# Designing a nanobody against a heavy-metal-associated domain

The target is a heavy-metal-associated domain-containing protein from Nakamurella.

Target sequence: MTQITSVPVLESFTTTFEVVGMTCSHCVGSVTGELTDTVLGVRNVQIDLASGEVIVVSAVPITESAATAAVEEAGYRLTPGSWR

Starting nanobody, numbered sequentially along the chain: EVQLVESGGGLVQAGGSLRLSCAASGFTSVRRTITWYRQAPGKEREWVAAIDHRGNTAYADSVKGRFTISRDNSKNTVYLQMNSLKPEDTAVYYCNVYEILSIYRNYEYWGQGTQVTVSS

Computed backbone of the complex, before any changes:
């Protein structure tokens, strides 16, 4: 058994959606934290505050319902129809 | 030192069952996602099932309803119960652990693999 270095994961999924209401860097941290802590398999979250675009890298495909719940727990709203 | 030991593979007839185990030790964070992958000859490695530190699970469509992932925290072991096995399930099955220490410090560990062969 061998420890893998910090090299990126061999297989991953990328999911993109939009979140409404993020106006500051604290907002970004809250959304990132909820996605990472509550959505199975989330490995990395990238947020563009200006556009509200969120890109999630994960070990397995994530569901819109789980992402929506995480975003709502953080206090924001996932834009309907933005899931891609 | 981190250690992953897979076991439970073997030869079984179609329709049969096997339970794979992934015993994991030496980790410093409880925030870990354990994912079973498989790789058949001539194919790319694919995810099969995953379970996280909260107990949430996910399954690939090809195995839903037939495979169940579970965890025994007292033994630091994750299981993959495989029922209704088909010849197309024949593959080397790998346990993968993704350990989250911080948003910038994440580690991935792979087991050595265990062979599952389903005869028709």
């Amino acid at each position: 058994m061998t420890q893998i270095t910090s090299v990126p994961v061999l297989e991953s999924f990328t999911t993109t959606f939009e979140v409404v209401g993020m106006t500051c860097s604290h907002c970004v941290g809250s959304v990132t934290g909820e996605l990472t802590d509550t959505v199975l398999g989330v490995r990395n979250v990238q947020i563009d505050l200006a556009s509200g675009e969120v890109i999630v890298v994960s070990a397995v495909p994530i569901t819109e319902s789980a992402a929506t719940a995480a975003v709502e727990e953080a206090g924001y709203r996932l834009t309907p129809g933005s899931w891609r | 030192e981190v250690q992953l030991v897979e076991s439970g593979g073997g030869l079984v007839q179609a329709g049969g069952s096997l339970r794979l185990s992934c015993a994991a030790s030496g980790f410093t964070s409880v925030r870990r996602t354990i994912t079973w992958y498989r790789q058949a000859p001539g194919k790319e490695r694919e995810w099969v099932a995953a379970i996280d530190h909260r107990g949430n699970t996910a399954y690939a469509d090809s195995v839903k309803g037939r495979f169940t992932i579970s965890r025994d925290n007292s033994k630091n072991t994750v299981y993959l119960q495989m029922n209704s096995l088909k010849p197309e399930d024949t593959a080397v099955y790998y346990c993968n652990v993704y350990e989250i220490l911080s948003i910038y410090r994440n580690y991935e560990y792979w087991g050595q693999g265990t062979q599952v062969t389903v005869s028709s």

All structures and binding outcomes here come from computed predictions, not measurements.

## Candidate 1

What does E108R do in the binder's CDR3?

Prediction: It underperforms in silico. Glu108 packs against target Val9, whereas the arginine variant has no reliable docked position. The new positive charge may be repelled by nearby target Arg43. The parent sequence stays.

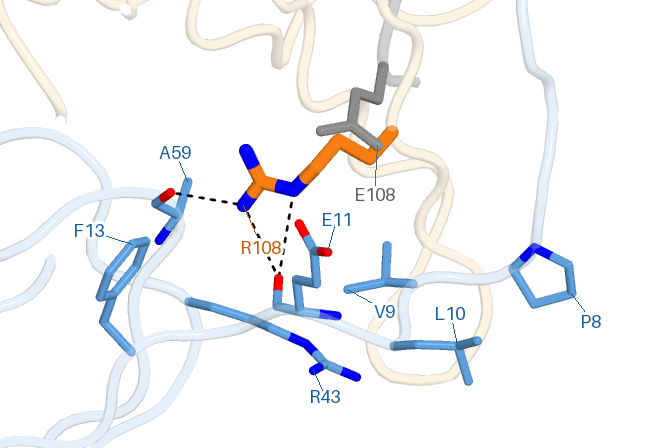
E108R near target Val9 and Arg43, with the old side chain gray, the new one orange and target residues blue. The close-ups each come from a single predicted structure, whose polar contacts are dashed; some don't hold up in repeat predictions, and the text doesn't count them.

## Candidate 2

How does Y98K, also in CDR3, fare?

Prediction: It is computed to be unfavorable and is dropped. Tyr98 lies against target Arg43, and with lysine no dependable complex emerges. An aromatic ring probably suits arginine's flat, charged end better than another cation does.

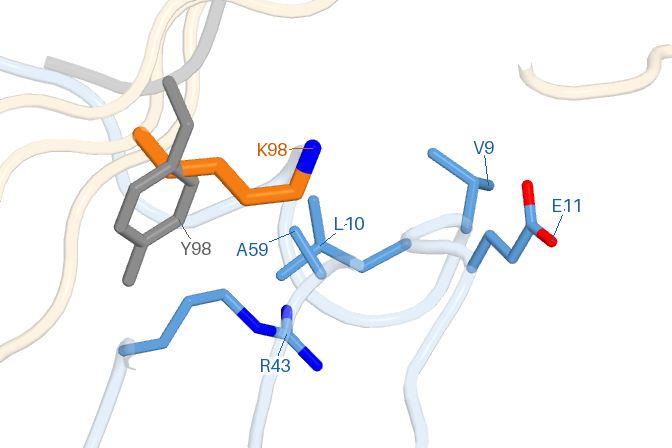
Y98K near target Arg43.

## Candidate 3

What follows from T57I in CDR2?

Prediction: This substitution is predicted to strengthen binding and joins the parent sequence. Threonine and isoleucine both only graze target Leu40, but binder His53 gains hydrogen bonds to target Asp37, including its backbone. The benefit may be indirect, through a shift in CDR2.

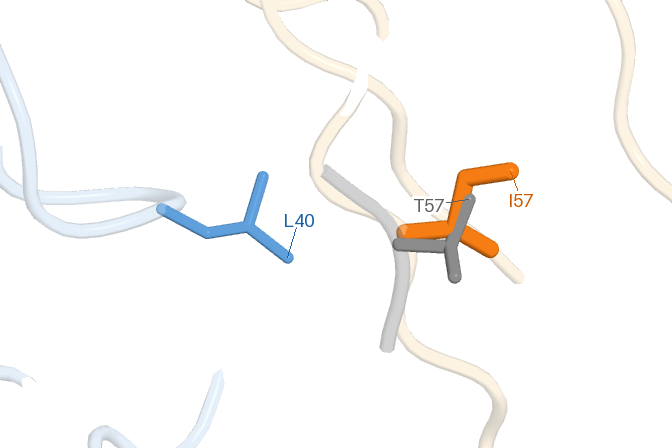
T57I beside target Leu40.

## Candidate 4

What happens with R54Y/I103P, spanning CDR2 and CDR3?

Prediction: The pair outperforms the parent sequence in silico and is kept. Arg54 packs on target Thr38; tyrosine retains that contact and adds packing and a hydrogen bond with Asp37. Ile103 rests on target Thr32, while proline rests on Gly33, where the helix leaves room for a compact ring. Binder Tyr109 loses contact with target Ile4. Neither substitution can be credited alone.

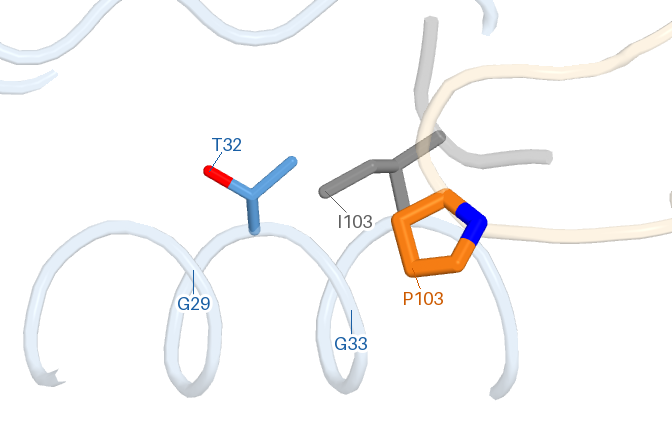
I103P near target Gly29, Thr32 and Gly33.

## Candidate 5

Does V30D in CDR1 matter?

Prediction: It is computed to be favorable and is carried forward. Neither valine nor aspartate makes a lasting contact with the target, so the contacts do not explain the gain.

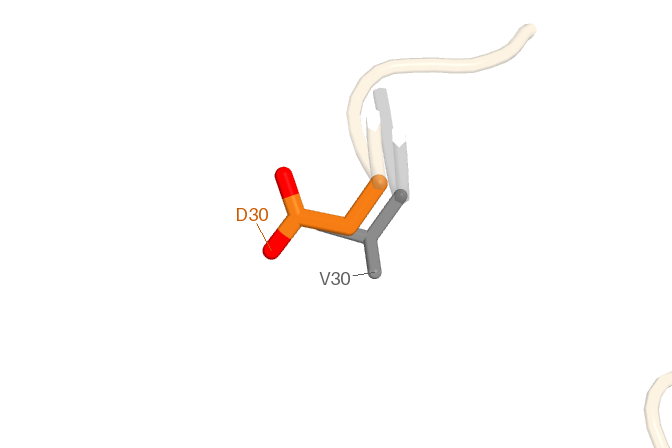
V30D, with no target residue close enough to draw.

## Candidate 6

What is the effect of shortening a CDR3 side chain with E108D?

Prediction: Computed binding is essentially unchanged, and the parent sequence stays. By now Glu108 forms a salt bridge with target Arg43, and aspartate does the same. Charge seems to matter more here than length.

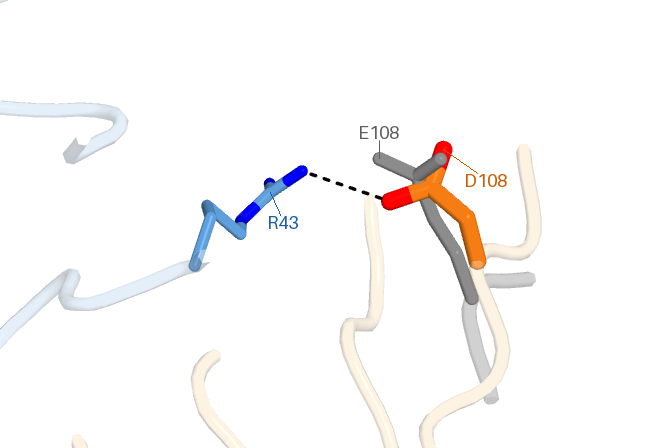
E108D beside target Arg43.

## Candidate 7

How does CDR3 respond to N106G/Y107R?

Prediction: Together they are predicted to strengthen binding, and both enter the parent sequence. Asn106 only brushes target Thr36, and Gly106, Tyr107 and Arg107 make no stable target contact. However, the backbone of binder Pro103 gains a hydrogen bond to Thr36. The loop may settle differently, though the two contributions cannot be separated.

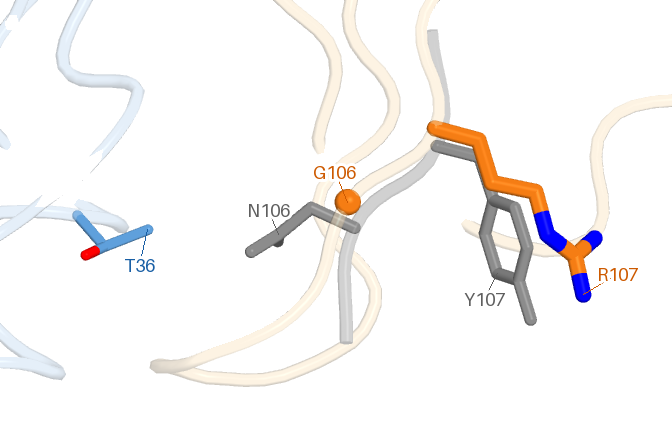
N106G/Y107R near target Thr36.

## Candidate 8

What comes of S102R/P103W in the same loop?

Prediction: This candidate underperforms in silico and is set aside. Ser102 lightly touches target Thr36, while Pro103 packs on Thr32 and Gly33 and hydrogen-bonds to Thr36 through its backbone. Neither replacement holds a target contact. Bulky side chains may fit poorly against this helix, but either substitution could be responsible.

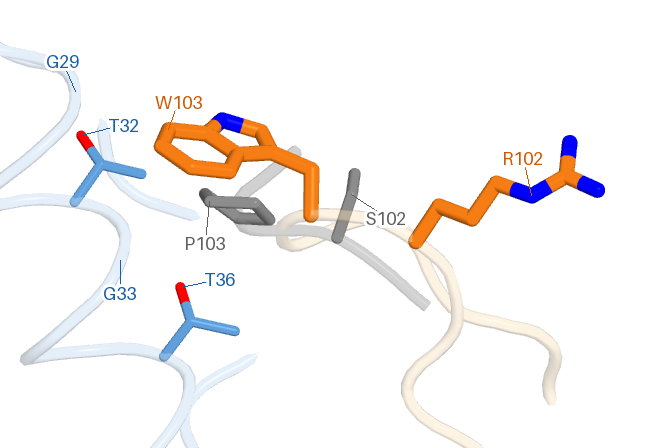
S102R/P103W near target Thr32, Gly33 and Thr36.

## Candidate 9

How does the CDR3 combination S102E/E108R compare?

Prediction: It is computed to be strongly unfavorable and is discarded. Ser102 has only a marginal contact with target Thr36, but Glu108 has a salt bridge with Arg43, and the variant cannot be docked with confidence. Charge reversal at 108 is the likelier cause, given candidate 1, although Glu102 may contribute.

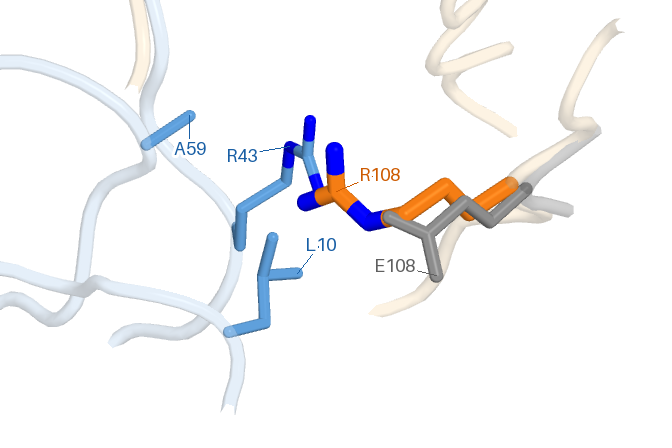
E108R near target Leu10 and Arg43, with the variant laid onto the parent's pose.

## Candidate 10

What does A50L do in CDR2?

Prediction: The substitution is predicted to weaken binding greatly, so alanine stays. Ala50 packs against target Leu40, whereas the leucine variant finds no convincing pose. Both side chains are hydrophobic, which suggests that the problem is lack of space.

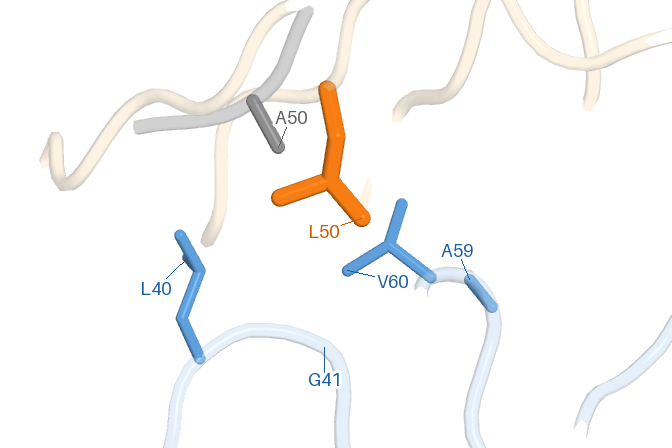
A50L near target Leu40, Gly41 and Val60.

## Candidate 11

How does E108D fare in the current parent sequence?

Prediction: It performs about equally in silico and is not adopted. Either acid forms the salt bridge with target Arg43. Binder Arg31 loses its packing against target Asp37, at no evident cost.

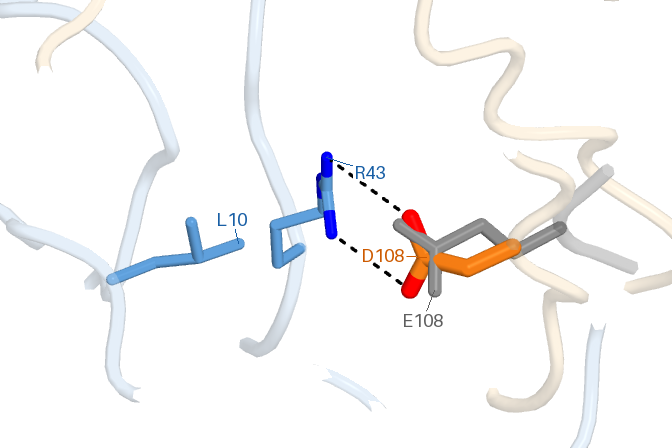
E108D near target Leu10 and Arg43.

## Candidate 12

What changes with S102N in CDR3?

Prediction: The substitution is computed to be neutral, and serine remains. Both small polar residues just skim target Thr36, consistent with a position at the edge of the interface.

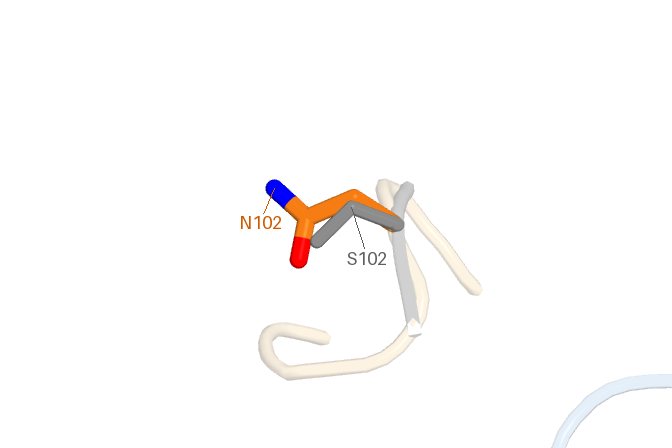
S102N, with no target residue close enough to draw.

## Candidate 13

What is the result of Y54N in CDR2?

Prediction: Predicted binding stays about level, and tyrosine is retained. Tyr54 hydrogen-bonds to target Asp37 and packs on Asp37 and Thr38; asparagine makes only a hydrogen bond to the Asp37 backbone. Binder Arg31 also stops packing on Asp37. The ring appears dispensable, perhaps because a polar link remains.

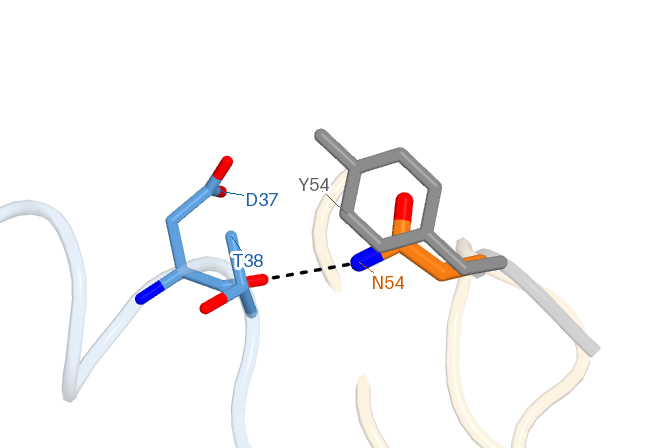
Y54N beside target Asp37 and Thr38.

## Candidate 14

Does I34T in CDR1 make a difference?

Prediction: There is no appreciable change in silico, and the parent sequence stands. Neither isoleucine nor threonine engages the target consistently, which fits this outcome.

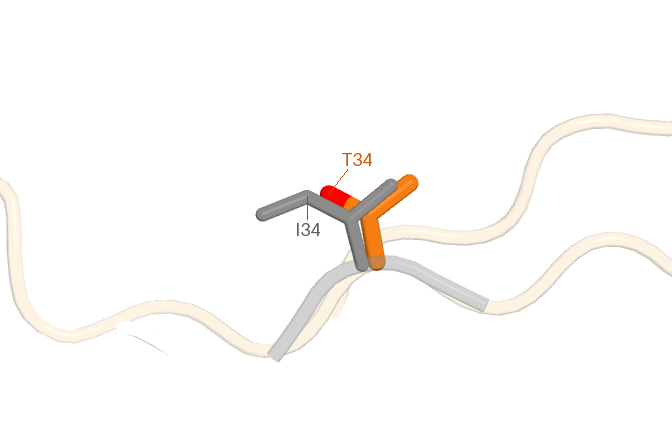
I34T, with no target residue close enough to draw.

## Candidate 15

What follows from R31Y/N96R, in CDR1 and CDR3?

Prediction: The pair underperforms severely in silico and is dropped. Arg31 packs and forms a salt bridge with target Asp37, and Asn96 hydrogen-bonds to target Arg43. The variant yields no trustworthy complex. It removes one charge pair and puts a cation near Arg43, either of which could account for the loss.

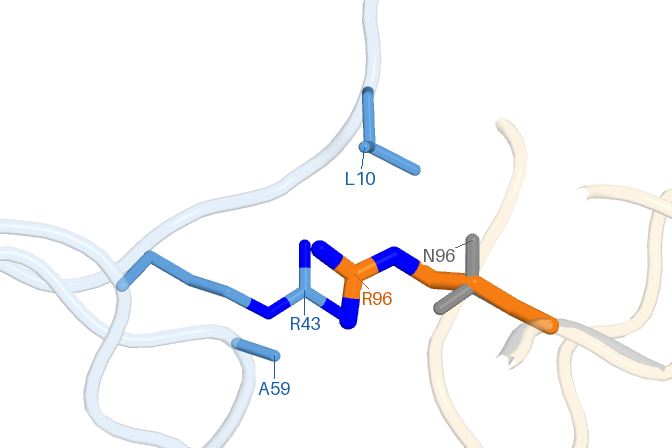
N96R near target Leu10 and Arg43, with the variant laid onto the parent's pose.

## Candidate 16

How does N96Q/Y98D play out in CDR3?

Prediction: These substitutions are predicted to weaken binding sharply and are not kept. Gln96 preserves Asn96's hydrogen bond to target Arg43. Asp98 still packs on Arg43 but trades Tyr98's hydrogen bond to that residue's backbone for a salt bridge. In the binder's framework, Tyr37 gains a hydrogen bond to Arg43, while Trp110 loses its packing on target Leu10.

The new polar contacts evidently do not compensate. Loss of the ring at 98 is a plausible cause, as in candidate 2, but Gln96 may share the blame.

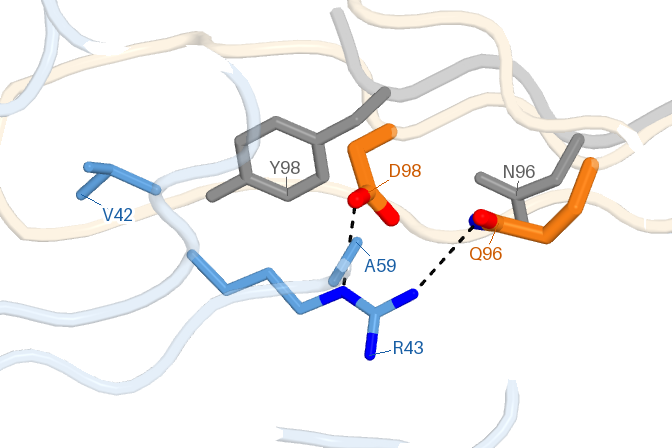
N96Q/Y98D near target Val42 and Arg43.

## Candidate 17

What does A50W do in CDR2?

Prediction: It is computed to be highly unfavorable, and the parent sequence stays. Ala50's packing on target Leu40 gives way to a complex that cannot be modelled reliably. As with leucine, the larger side chain probably does not fit.

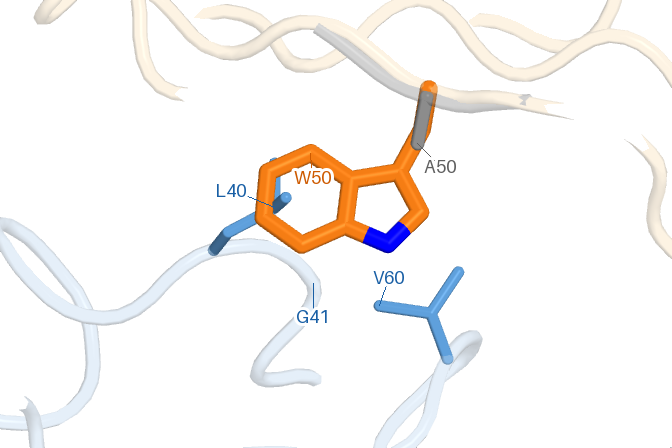
A50W near target Leu40, Gly41 and Val60, with the variant laid onto the parent's pose.

## What this target wants from a binder

The best design is candidate 7, carrying V30D/R54Y/T57I/I103P/N106G/Y107R. It far outperforms the starting nanobody in silico, and its interface is predicted with moderate confidence.

Final sequence: EVQLVESGGGLVQAGGSLRLSCAASGFTSDRRTITWYRQAPGKEREWVAAIDHYGNIAYADSVKGRFTISRDNSKNTVYLQMNSLKPEDTAVYYCNVYEILSPYRGREYWGQGTQVTVSS

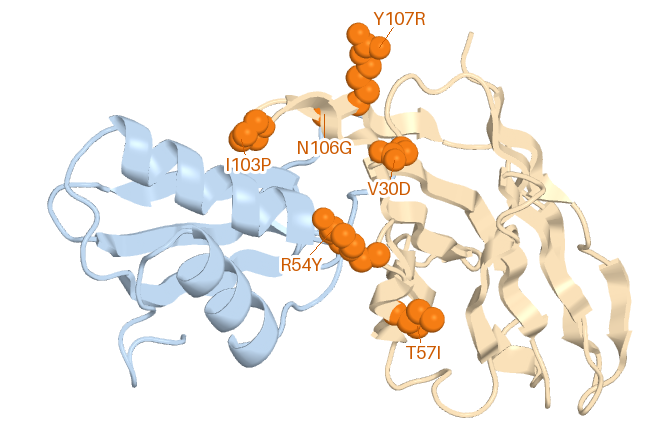
The final complex, with the target pale blue, the binder pale orange and side chains that differ from the start as orange spheres.

Around target Arg43, the predictions favor an acid of either length at binder position 108, tyrosine at 98 and a neutral hydrogen-bonding residue such as asparagine at 96. Along the target helix, they favor Arg31, His53 and a polar residue at 54 facing Asp37, with compact Pro103 against Thr32, Gly33 and Thr36.

Target Leu40 appears to need a small neighbor, Ala50, flanked by binder Asp52 and Asn56. Framework aromatics supply further modelled packing, although they are never varied: binder Trp47 on target Phe13, Val60 and Pro61, and binder Tyr37 and Trp110 on target Leu10.

The predictions argue against positive charge facing Arg43, bulk at binder position 50 and paired large residues at 102 and 103. They also caution against giving up Tyr98 for an extra salt bridge.